Researcher: The target is desulfoferrodoxin, with this sequence: MKMRFFKCKHCGKVIAILKETDVPTICCGEEMIEIHAGTTDGAVEKHVPVITTHDNIVEINVGSVAHPMEDKHYIEWIALQSAQGIHIKTLQPGQEPKATFAVVDGNTVNEAYAYCNLHGLWSSK

The starting minibinder is: GIVVESVEQLKRLIPRAKKVIIEINGKVAYTNVKENGVFVWDDDDGDYTDEEMVKSMEIWKKWRGKQKYKFIVEEN

Backbone model:
């Protein structure tokens, strides 16, 4: 299952769709716009999440070069999609651009996502 | 350039700094040039005051990870 994300152009709200239909989502009087990973001018090495697995721990760093975590420019959240479901960690300025998740047996890791407040959505794929 | 070894040293240097370079694992990752009294980040991510650059170093100094970093001040 591929995660799909949408954003309001007016208020900046970001949602993920758990069940897709053909009816659009309205926010601030307008259709929310689907956002796609890796479609902005941000630096790939600073935005693409990197997945490292050891035992039952999945660590996600954003990215291979650490992204800034400043009030004006930071990674807002990191998501992991695996066989066990969807994990999300929200971040604040001053935290490391990193998330760590515990997974159970059969932890087929599929994809990680990161969202930059300035450069949008990025994916490990 | 002057390799900054503490936040206190950065506070002393930053009023006269023209550029703050951040190296990660021996490679330049960010070059922040001061223009009109504010730093413009290499990634075109907005303008940062002297105080915001010091806060940035405080944040980086708190992190523990596999990556090694340096802050380098140029006054010219």
């Amino acid at each position: 299952m591929k995660m799909r994300f949408f954003k309001c152009k007016h208020c900046g709200k970001v949602i993920a769709i758990l069940k897709e239909t053909d009816v659009p989502t309205i926010c601030c009087g307008e259709e929310m716009i689907e956002i796609h990973a890796g479609t902005t001018d941000g630096a790939v090495e600073k935005h693409v999440p990197v997945i490292t697995t050891h035992d039952n721990i999945v660590e996600i760093n954003v990215g291979s070069v650490a992204h800034p975590m400043e009030d004006k420019h930071y990674i807002e959240w990191i998501a992991l999609q695996s066989a066990q479901g969807i994990h999300i960690k929200t971040l604040q300025p001053g935290q490391e651009p990193k998330a760590t998740f515990a997974v159970v047996d059969g932890n087929t890791v599929n994809e990680a996502y990161a969202y930059c407040n300035l450069h949008g959505l990025w994916s490990s794929k | 350039g002057i390799v900054v070894e503490s936040v206190e040293q950065l506070k002393r240097l930053i009023p006269r700094a023209k550029k703050v370079i951040i190296e990660i694992n021996g490679k330049v990752a960010y070059t922040n040039v001061k223009e009109n009294g504010v730093f413009v980040w290499d990634d075109d991510d907005g303008d940062y005051t002297d105080e915001e650059m010091v806060k940035s170093m405080e944040i980086w100094k708190k992190w523990r990870g596999k990556q090694k970093y340096k802050f380098i001040v140029e006054e010219n």

Modeller: Every structure and outcome here is computed, and none is measured.

Researcher: Before I put G46Q and G65Y on the order sheet, do they hurt binding?

Modeller: No, they are predicted to help. Neither binder glycine has a steady target contact, whereas Gln46, on a strand, packs against target Lys72, and Tyr65, in a loop, against target Ala66. Either could help by burying more surface. This design becomes the parent for the next mutations.

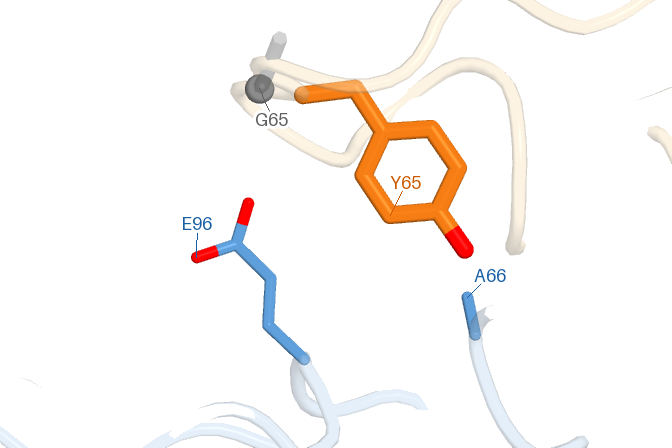
G65Y beside target Ala66 and Glu96, with the old side chain gray, the new one orange and target residues blue. Throughout, dashed lines are the polar contacts of just the one model drawn; a bond that most other predictions lack is treated as absent in the text.

Researcher: True or false: adding Q9E, I59S and R64K makes a weaker binder.

Modeller: False, it is predicted to be far stronger, and becomes the parent. Binder position 9 makes no steady contact, and Lys64 only grazes target Glu96, which Arg64's backbone hydrogen-bonds. Helical Ser59 meets target Gly94 as isoleucine does, but binder Trp63 now packs there too. The smaller serine may make room, though its effect isn't isolated.

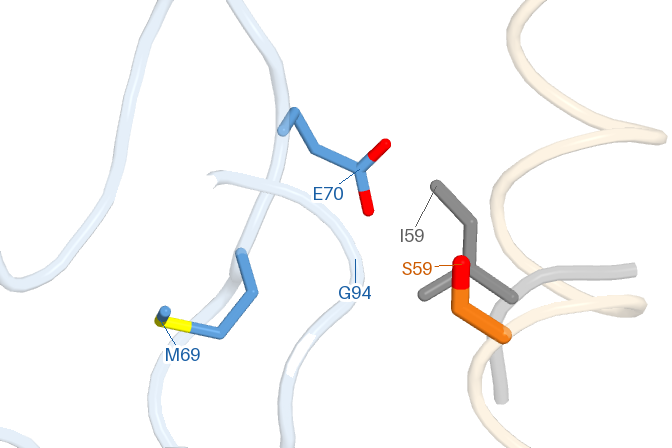
I59S beside target Met69, Glu70 and Gly94.

Researcher: If the design with Y30E and W41V were built, would it beat the parent?

Modeller: Probably not; it is predicted to fall far short, with no reliable bound arrangement. On the parent's strands, Tyr30 lies against target Lys46 and Pro68 and hydrogen-bonds to the Ala66 backbone, while Trp41 covers target Pro68 and Glu70. Removing both rings probably uncovers that nonpolar proline.

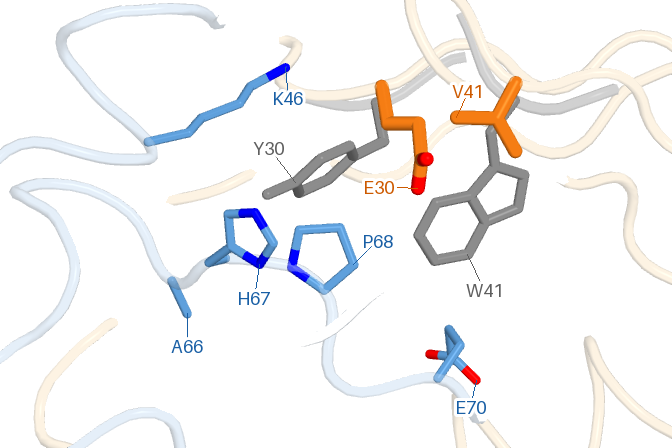
Y30E and W41V laid onto the parent's pose, near target Lys46, Ala66, Pro68 and Glu70.

Researcher: Would you expect D43Y, E52W and Y65L to loosen the binder's hold?

Modeller: Yes, the modelled hold loosens greatly, and the binder's placement becomes uncertain. The parent's Asp43 and Glu52 form salt bridges with target Lys46 and Lys72, which neutral rings cannot do. Leucine also replaces binder Tyr65, which packs against target Ala66 and bonds to its backbone. Any of these could matter.

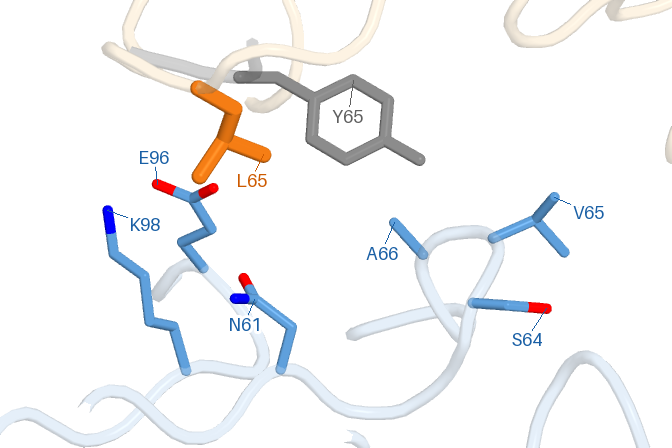
Y65L laid onto the parent's pose, near target Val65, Ala66 and Glu96.

Researcher: Does A29D with K64R favour binding or disfavour it?

Modeller: It strongly disfavours predicted binding, leaving no dependable pose. The backbone of binder Ala29 hydrogen-bonds to target Lys46, and a larger, charged side chain might disturb that strand. Binder Lys64 only brushes target Glu96, and earlier designs dock with arginine there, so I suspect the aspartate more.

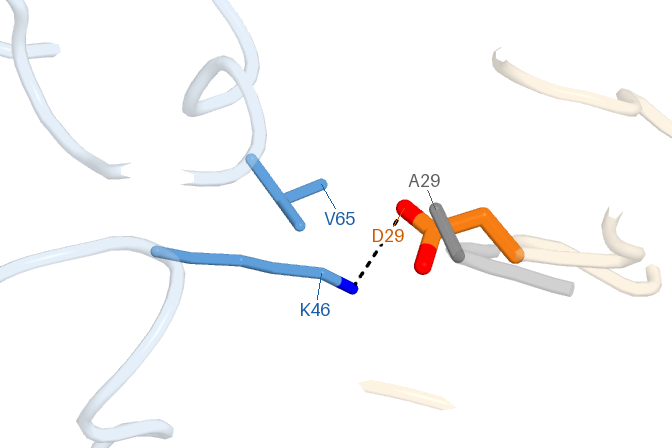
A29D beside target Lys46 and Val65.

Researcher: I'm curious whether D44A, K55R and K64G leave the target bound more firmly.

Modeller: No, much less firmly in the prediction. The binder's loop residue Asp44 hydrogen-bonds to target His73 and rests against His73 and Leu118; alanine keeps only the His73 packing. Binder position 55 switches its salt bridge from target Asp71 to Glu70, and Gly64 has no steady contact. Binder Gln46 gains target Leu118, but the binder's Trp41, Tyr48 and Ser59 all lose packing, suggesting a wider shift.

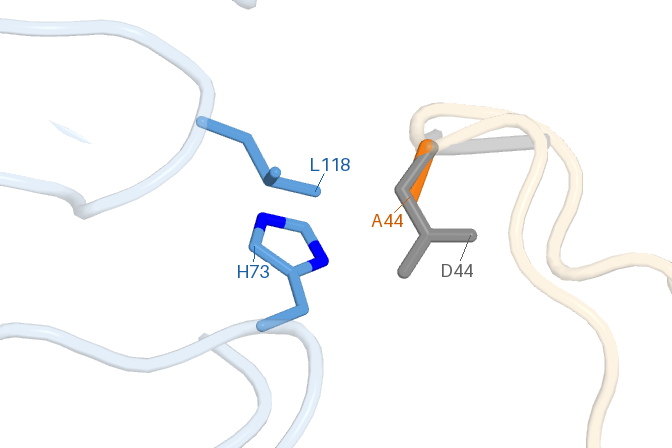
D44A beside target His73 and Leu118.

Researcher: Before I order W41V with S59N, does the pair hurt binding?

Modeller: Yes, predicted binding suffers badly. Binder Val41 loses the tryptophan's contacts with target Pro68 and Glu70, presumably being too short. Binder Asn59 still meets target Gly94, but binder Trp63 stops packing there, and binder Tyr65 loses its hydrogen bond to target Ala66. Both mutations may contribute.

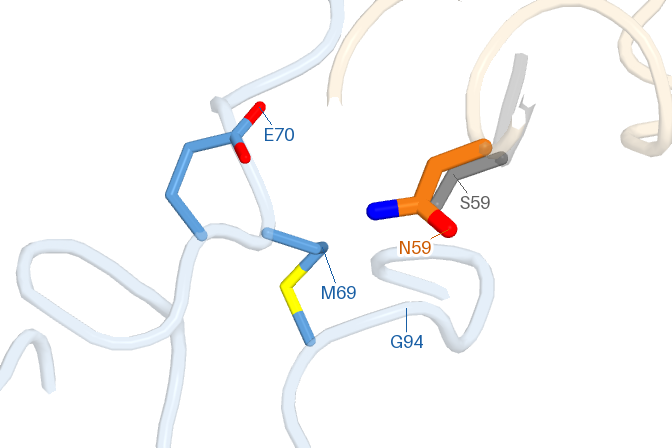
S59N beside target Met69, Glu70 and Gly94.

Researcher: True or false: D43I with M53L weakens binding.

Modeller: False, predicted binding strengthens, and this design becomes the parent. Binder position 43, in a loop, trades its salt bridge with target Lys46 for packing against Lys46, Pro68 and His73. Covering those rings and the lysine's hydrocarbon stem may be worth more than a charge pair competing with water. Binder position 53 has no steady target contact either way, though leucine could help within its helix.

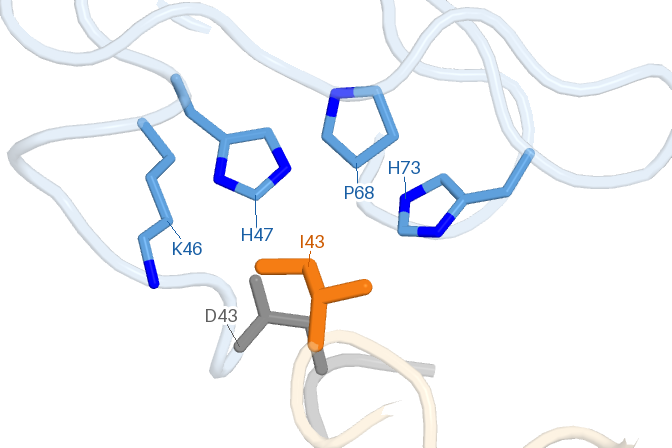
D43I beside target Lys46, His47, Pro68 and His73.

Researcher: Assuming a design with Q46R, Y65H and K66H were built, would it beat this parent?

Modeller: Probably not; computed binding is far weaker, with no trustworthy placement. Arginine at binder position 46 would put positive charge beside target Lys72, and histidine may not reproduce binder Tyr65's hold on target Ala66. Binder Lys66 hardly reaches target Glu59, so it has less to lose.

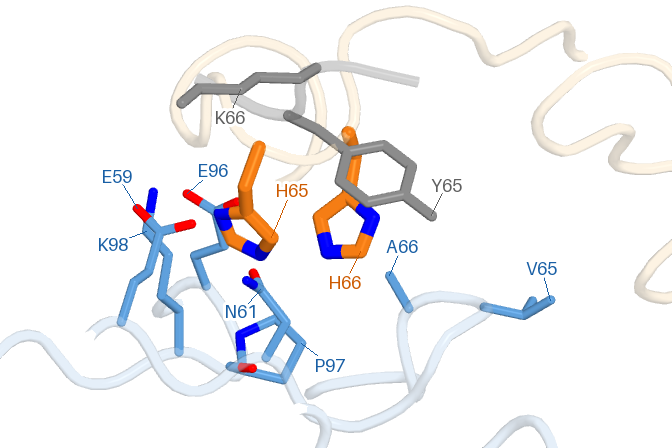
Y65H and K66H laid onto the parent's pose, near target Glu59, Ala66 and Glu96.

Researcher: Would you expect V40Y and S59I to loosen the hold?

Modeller: Yes, it is predicted to loosen greatly. Binder position 40 makes no steady contact before or after. Ile59 still touches target Gly94, but binder Trp63's packing there disappears, consistent with crowding. Binder Tyr48 also leaves target Lys72. New contacts, a salt bridge from binder Asp47 to that lysine and binder Gln46 against target Leu118, apparently don't compensate.

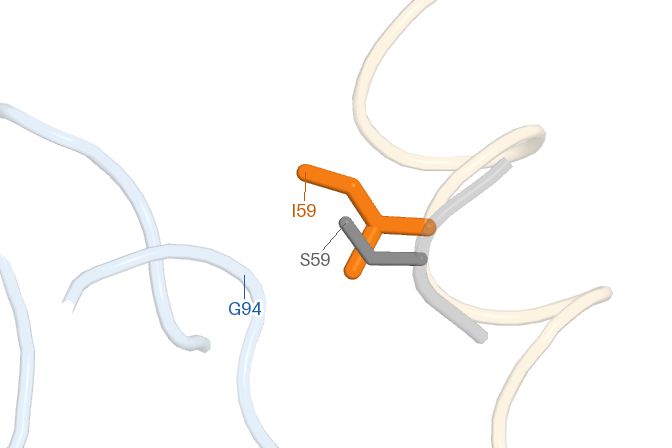
S59I beside target Gly94.

Researcher: Do A29W, Y30E and K66R favour binding or disfavour it?

Modeller: They heavily disfavour it in the prediction, and no clear complex emerges. Tryptophan adds bulk where the binder's backbone meets target Lys46, while glutamate replaces the ring covering target Pro68 with a charge. Either seems more disruptive than K66R, which conserves a charge near target Glu59.

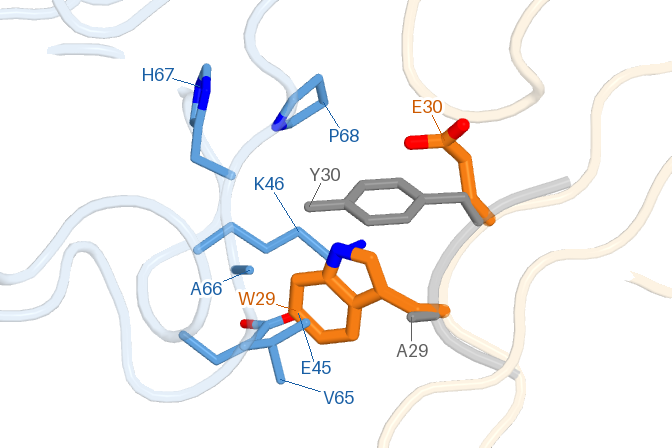
Y30E and A29W laid onto the parent's pose, near target Lys46, Ala66 and Pro68.

Researcher: I wonder whether D44E and E52D leave the target more firmly bound.

Modeller: No, far less firmly as modelled, with no settled pose. Both keep their charge, so reach may be the issue. A longer side chain at binder position 44 could spoil the hydrogen bond to target His73, and a shorter one at 52 could miss target Lys72.

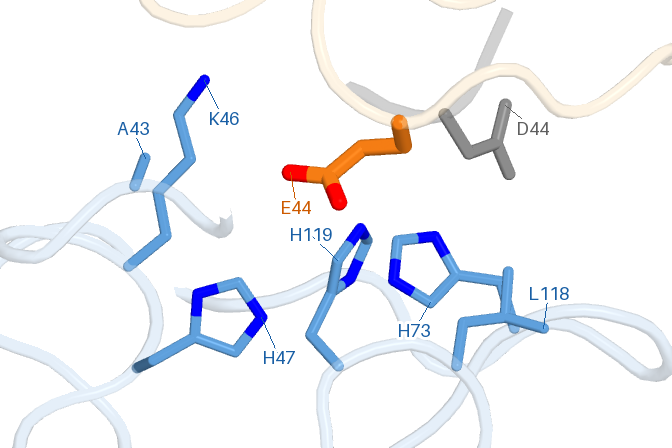
D44E beside target His47, His73, Leu118 and His119.

Researcher: Before Y30W, I43T and S56N go on the order sheet, do they hurt binding?

Modeller: Yes, predicted binding suffers severely, and the binder cannot be placed reliably. The parent's Tyr30 and Ile43 share target Lys46 and Pro68, where a bulkier ring and a small polar threonine may fit poorly. Asparagine could also upset binder Ser56's hydrogen bond to target Glu70.

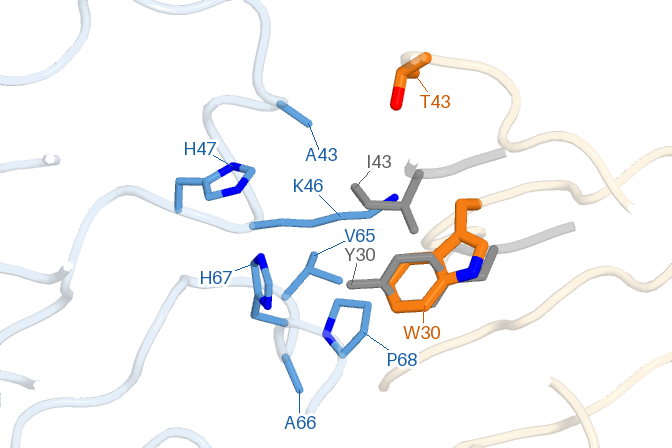
Y30W and I43T beside target Lys46, Ala66 and Pro68.

Researcher: True or false: I24K, D47T and Q67H make a weaker binder.

Modeller: True, it is predicted to be much weaker, with its docking uncertain. In the parent, Ile24 skims target Val65 and Ala66, Asp47's backbone bonds to target Lys72, and Gln67 bonds to the backbone of target Ser64. Lysine may suit those nonpolar neighbours badly, or histidine may miss glutamine's bond.

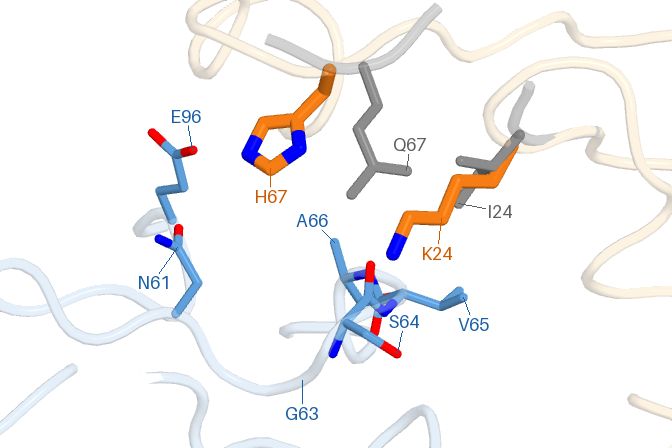
Q67H and I24K laid onto the parent's pose, near target Ser64, Val65 and Ala66.

Researcher: If built, would the design with Y48N and E52Q outdo the parent?

Modeller: Probably not; expected binding falls far short, without a convincing pose. Binder Tyr48 lies against target Glu70 and Lys72, and binder Glu52 pairs with that lysine. Losing the ring and the charge together probably leaves it poorly held.

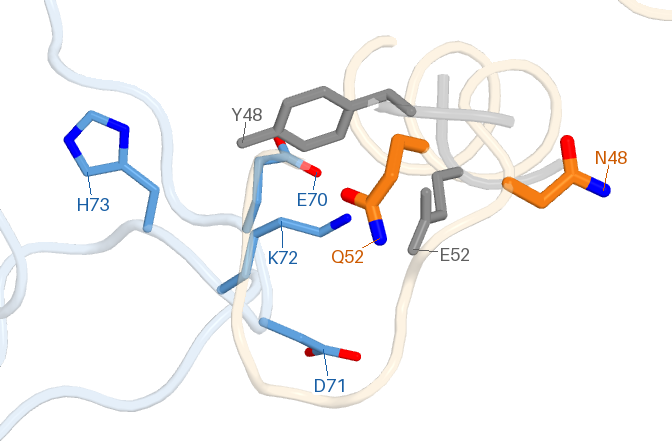
Y48N and E52Q laid onto the parent's pose, near target Glu70, Asp71 and Lys72.

Researcher: Would you expect the reversions I43D and S59I to loosen the hold?

Modeller: Yes, the computed hold is far looser. Binder Asp43 regains its salt bridge with target Lys46 and touches His73, but gives up the Lys46 and Pro68 packing. With Ile59, binder Trp63 again stops packing against target Gly94. Gains from binder Ile24 to target Val65 and binder Gln67 to target Ala66 seem insufficient.

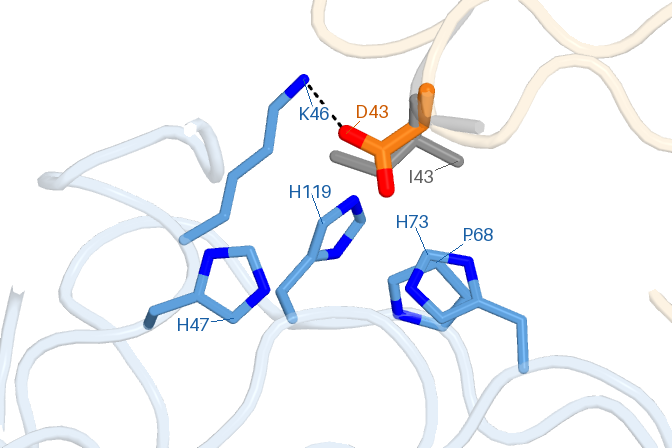
I43D beside target Lys46, Pro68 and His73.

Researcher: Do Y30N, K64R and Y65W favour binding or disfavour it?

Modeller: They sharply disfavour modelled binding, and the pose is unresolved. Both binder tyrosines hydrogen-bond to the backbone of target Ala66, which their replacements may fail to do, and asparagine offers target Pro68 little cover. This parent's Lys64 bonds to target Glu96 through its own backbone, something arginine could preserve.

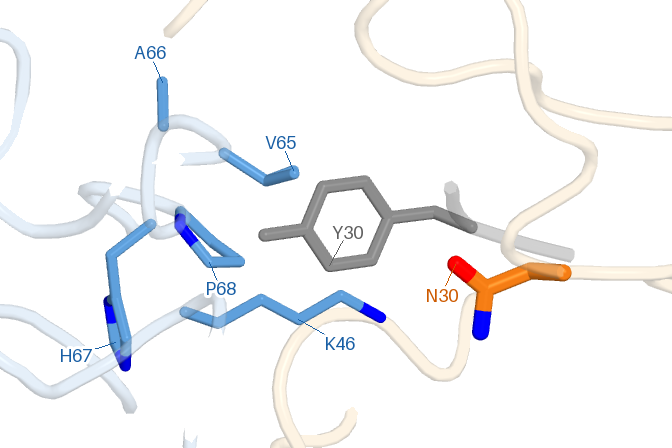
Y30N laid onto the parent's pose, near target Lys46, Ala66 and Pro68.

Researcher: I'm curious whether S59D and Q67L give a firmer grip than the parent's.

Modeller: No, the predicted grip is far weaker, with no well-defined complex. Aspartate at binder position 59 would press a charge against target Gly94, which may be costly. Leucine's side chain also cannot hydrogen-bond, so binder Gln67's link to target Ser64 is probably lost.

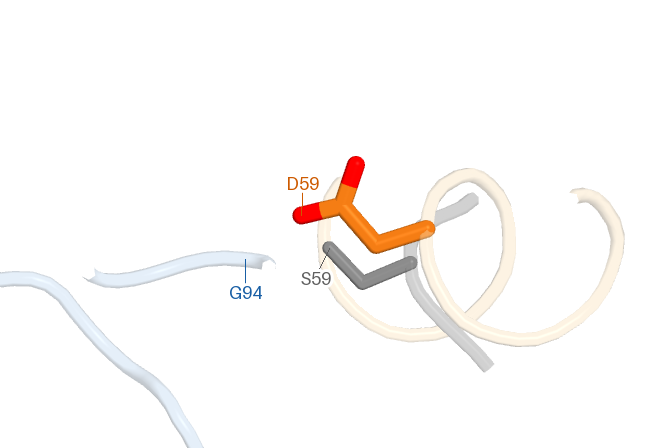
S59D laid onto the parent's pose, near target Gly94.

Researcher: Before I order W41F, W63Y and Y65E, do they hurt binding?

Modeller: Yes, binding is predicted to suffer greatly, and no credible pose remains. Binder Trp63 spans target Met69 and Gly94 through Pro97, hydrogen-bonding to the Gly94 backbone, while binder Trp41 covers target Pro68 and Glu70. Smaller rings may not fill those surfaces, and glutamate seems a poor partner for target Ala66.

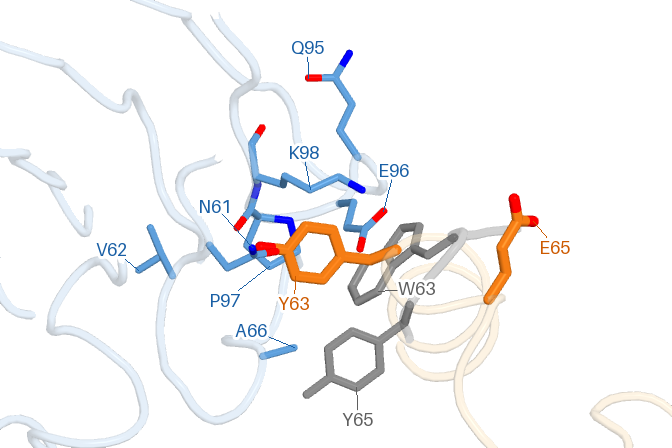
W63Y and Y65E laid onto the parent's pose, near target Ala66, Gln95, Glu96 and Pro97.

Researcher: Which design is best overall?

Modeller: The one carrying Q9E, D43I, G46Q, M53L, I59S, R64K and G65Y. It is predicted to bind far better than the start, with a confidently modelled interface. Its sequence is: GIVVESVEELKRLIPRAKKVIIEINGKVAYTNVKENGVFVWDIDDQDYTDEELVKSMESWKKWKYKQKYKFIVEEN

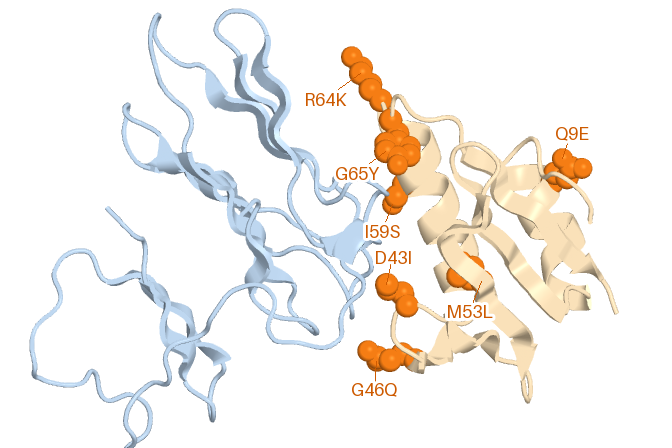
The whole final complex, with the target pale blue, the binder pale orange and side chains that differ from the start as orange spheres.

Researcher: What does this target want from a binder?

Modeller: The predictions favour aromatic and nonpolar cover for its loops, though grouped mutations make each position's role an inference. That means binder Tyr30, Trp41 and Ile43 around target Pro68, binder Trp60 and Tyr65 on target Ala66, and binder Trp63 across target Met69 and Gly94 through Pro97, with a small, neutral serine nearby at binder position 59.

Around these, they favour polar side chains of matching length: the binder's Asp44, Glu52, Lys55 and Ser56 facing the target's His73, Lys72, Asp71 and Glu70, respectively. Binder Gln46 and Tyr48 also pack against target Lys72, and binder Gln67 bonds to the backbone of target Ser64.

On the binder, the predictions argue against shrinking or charging the interface rings, adding bulk or charge at positions 29 and 59, and assuming that one acidic residue can stand in for another.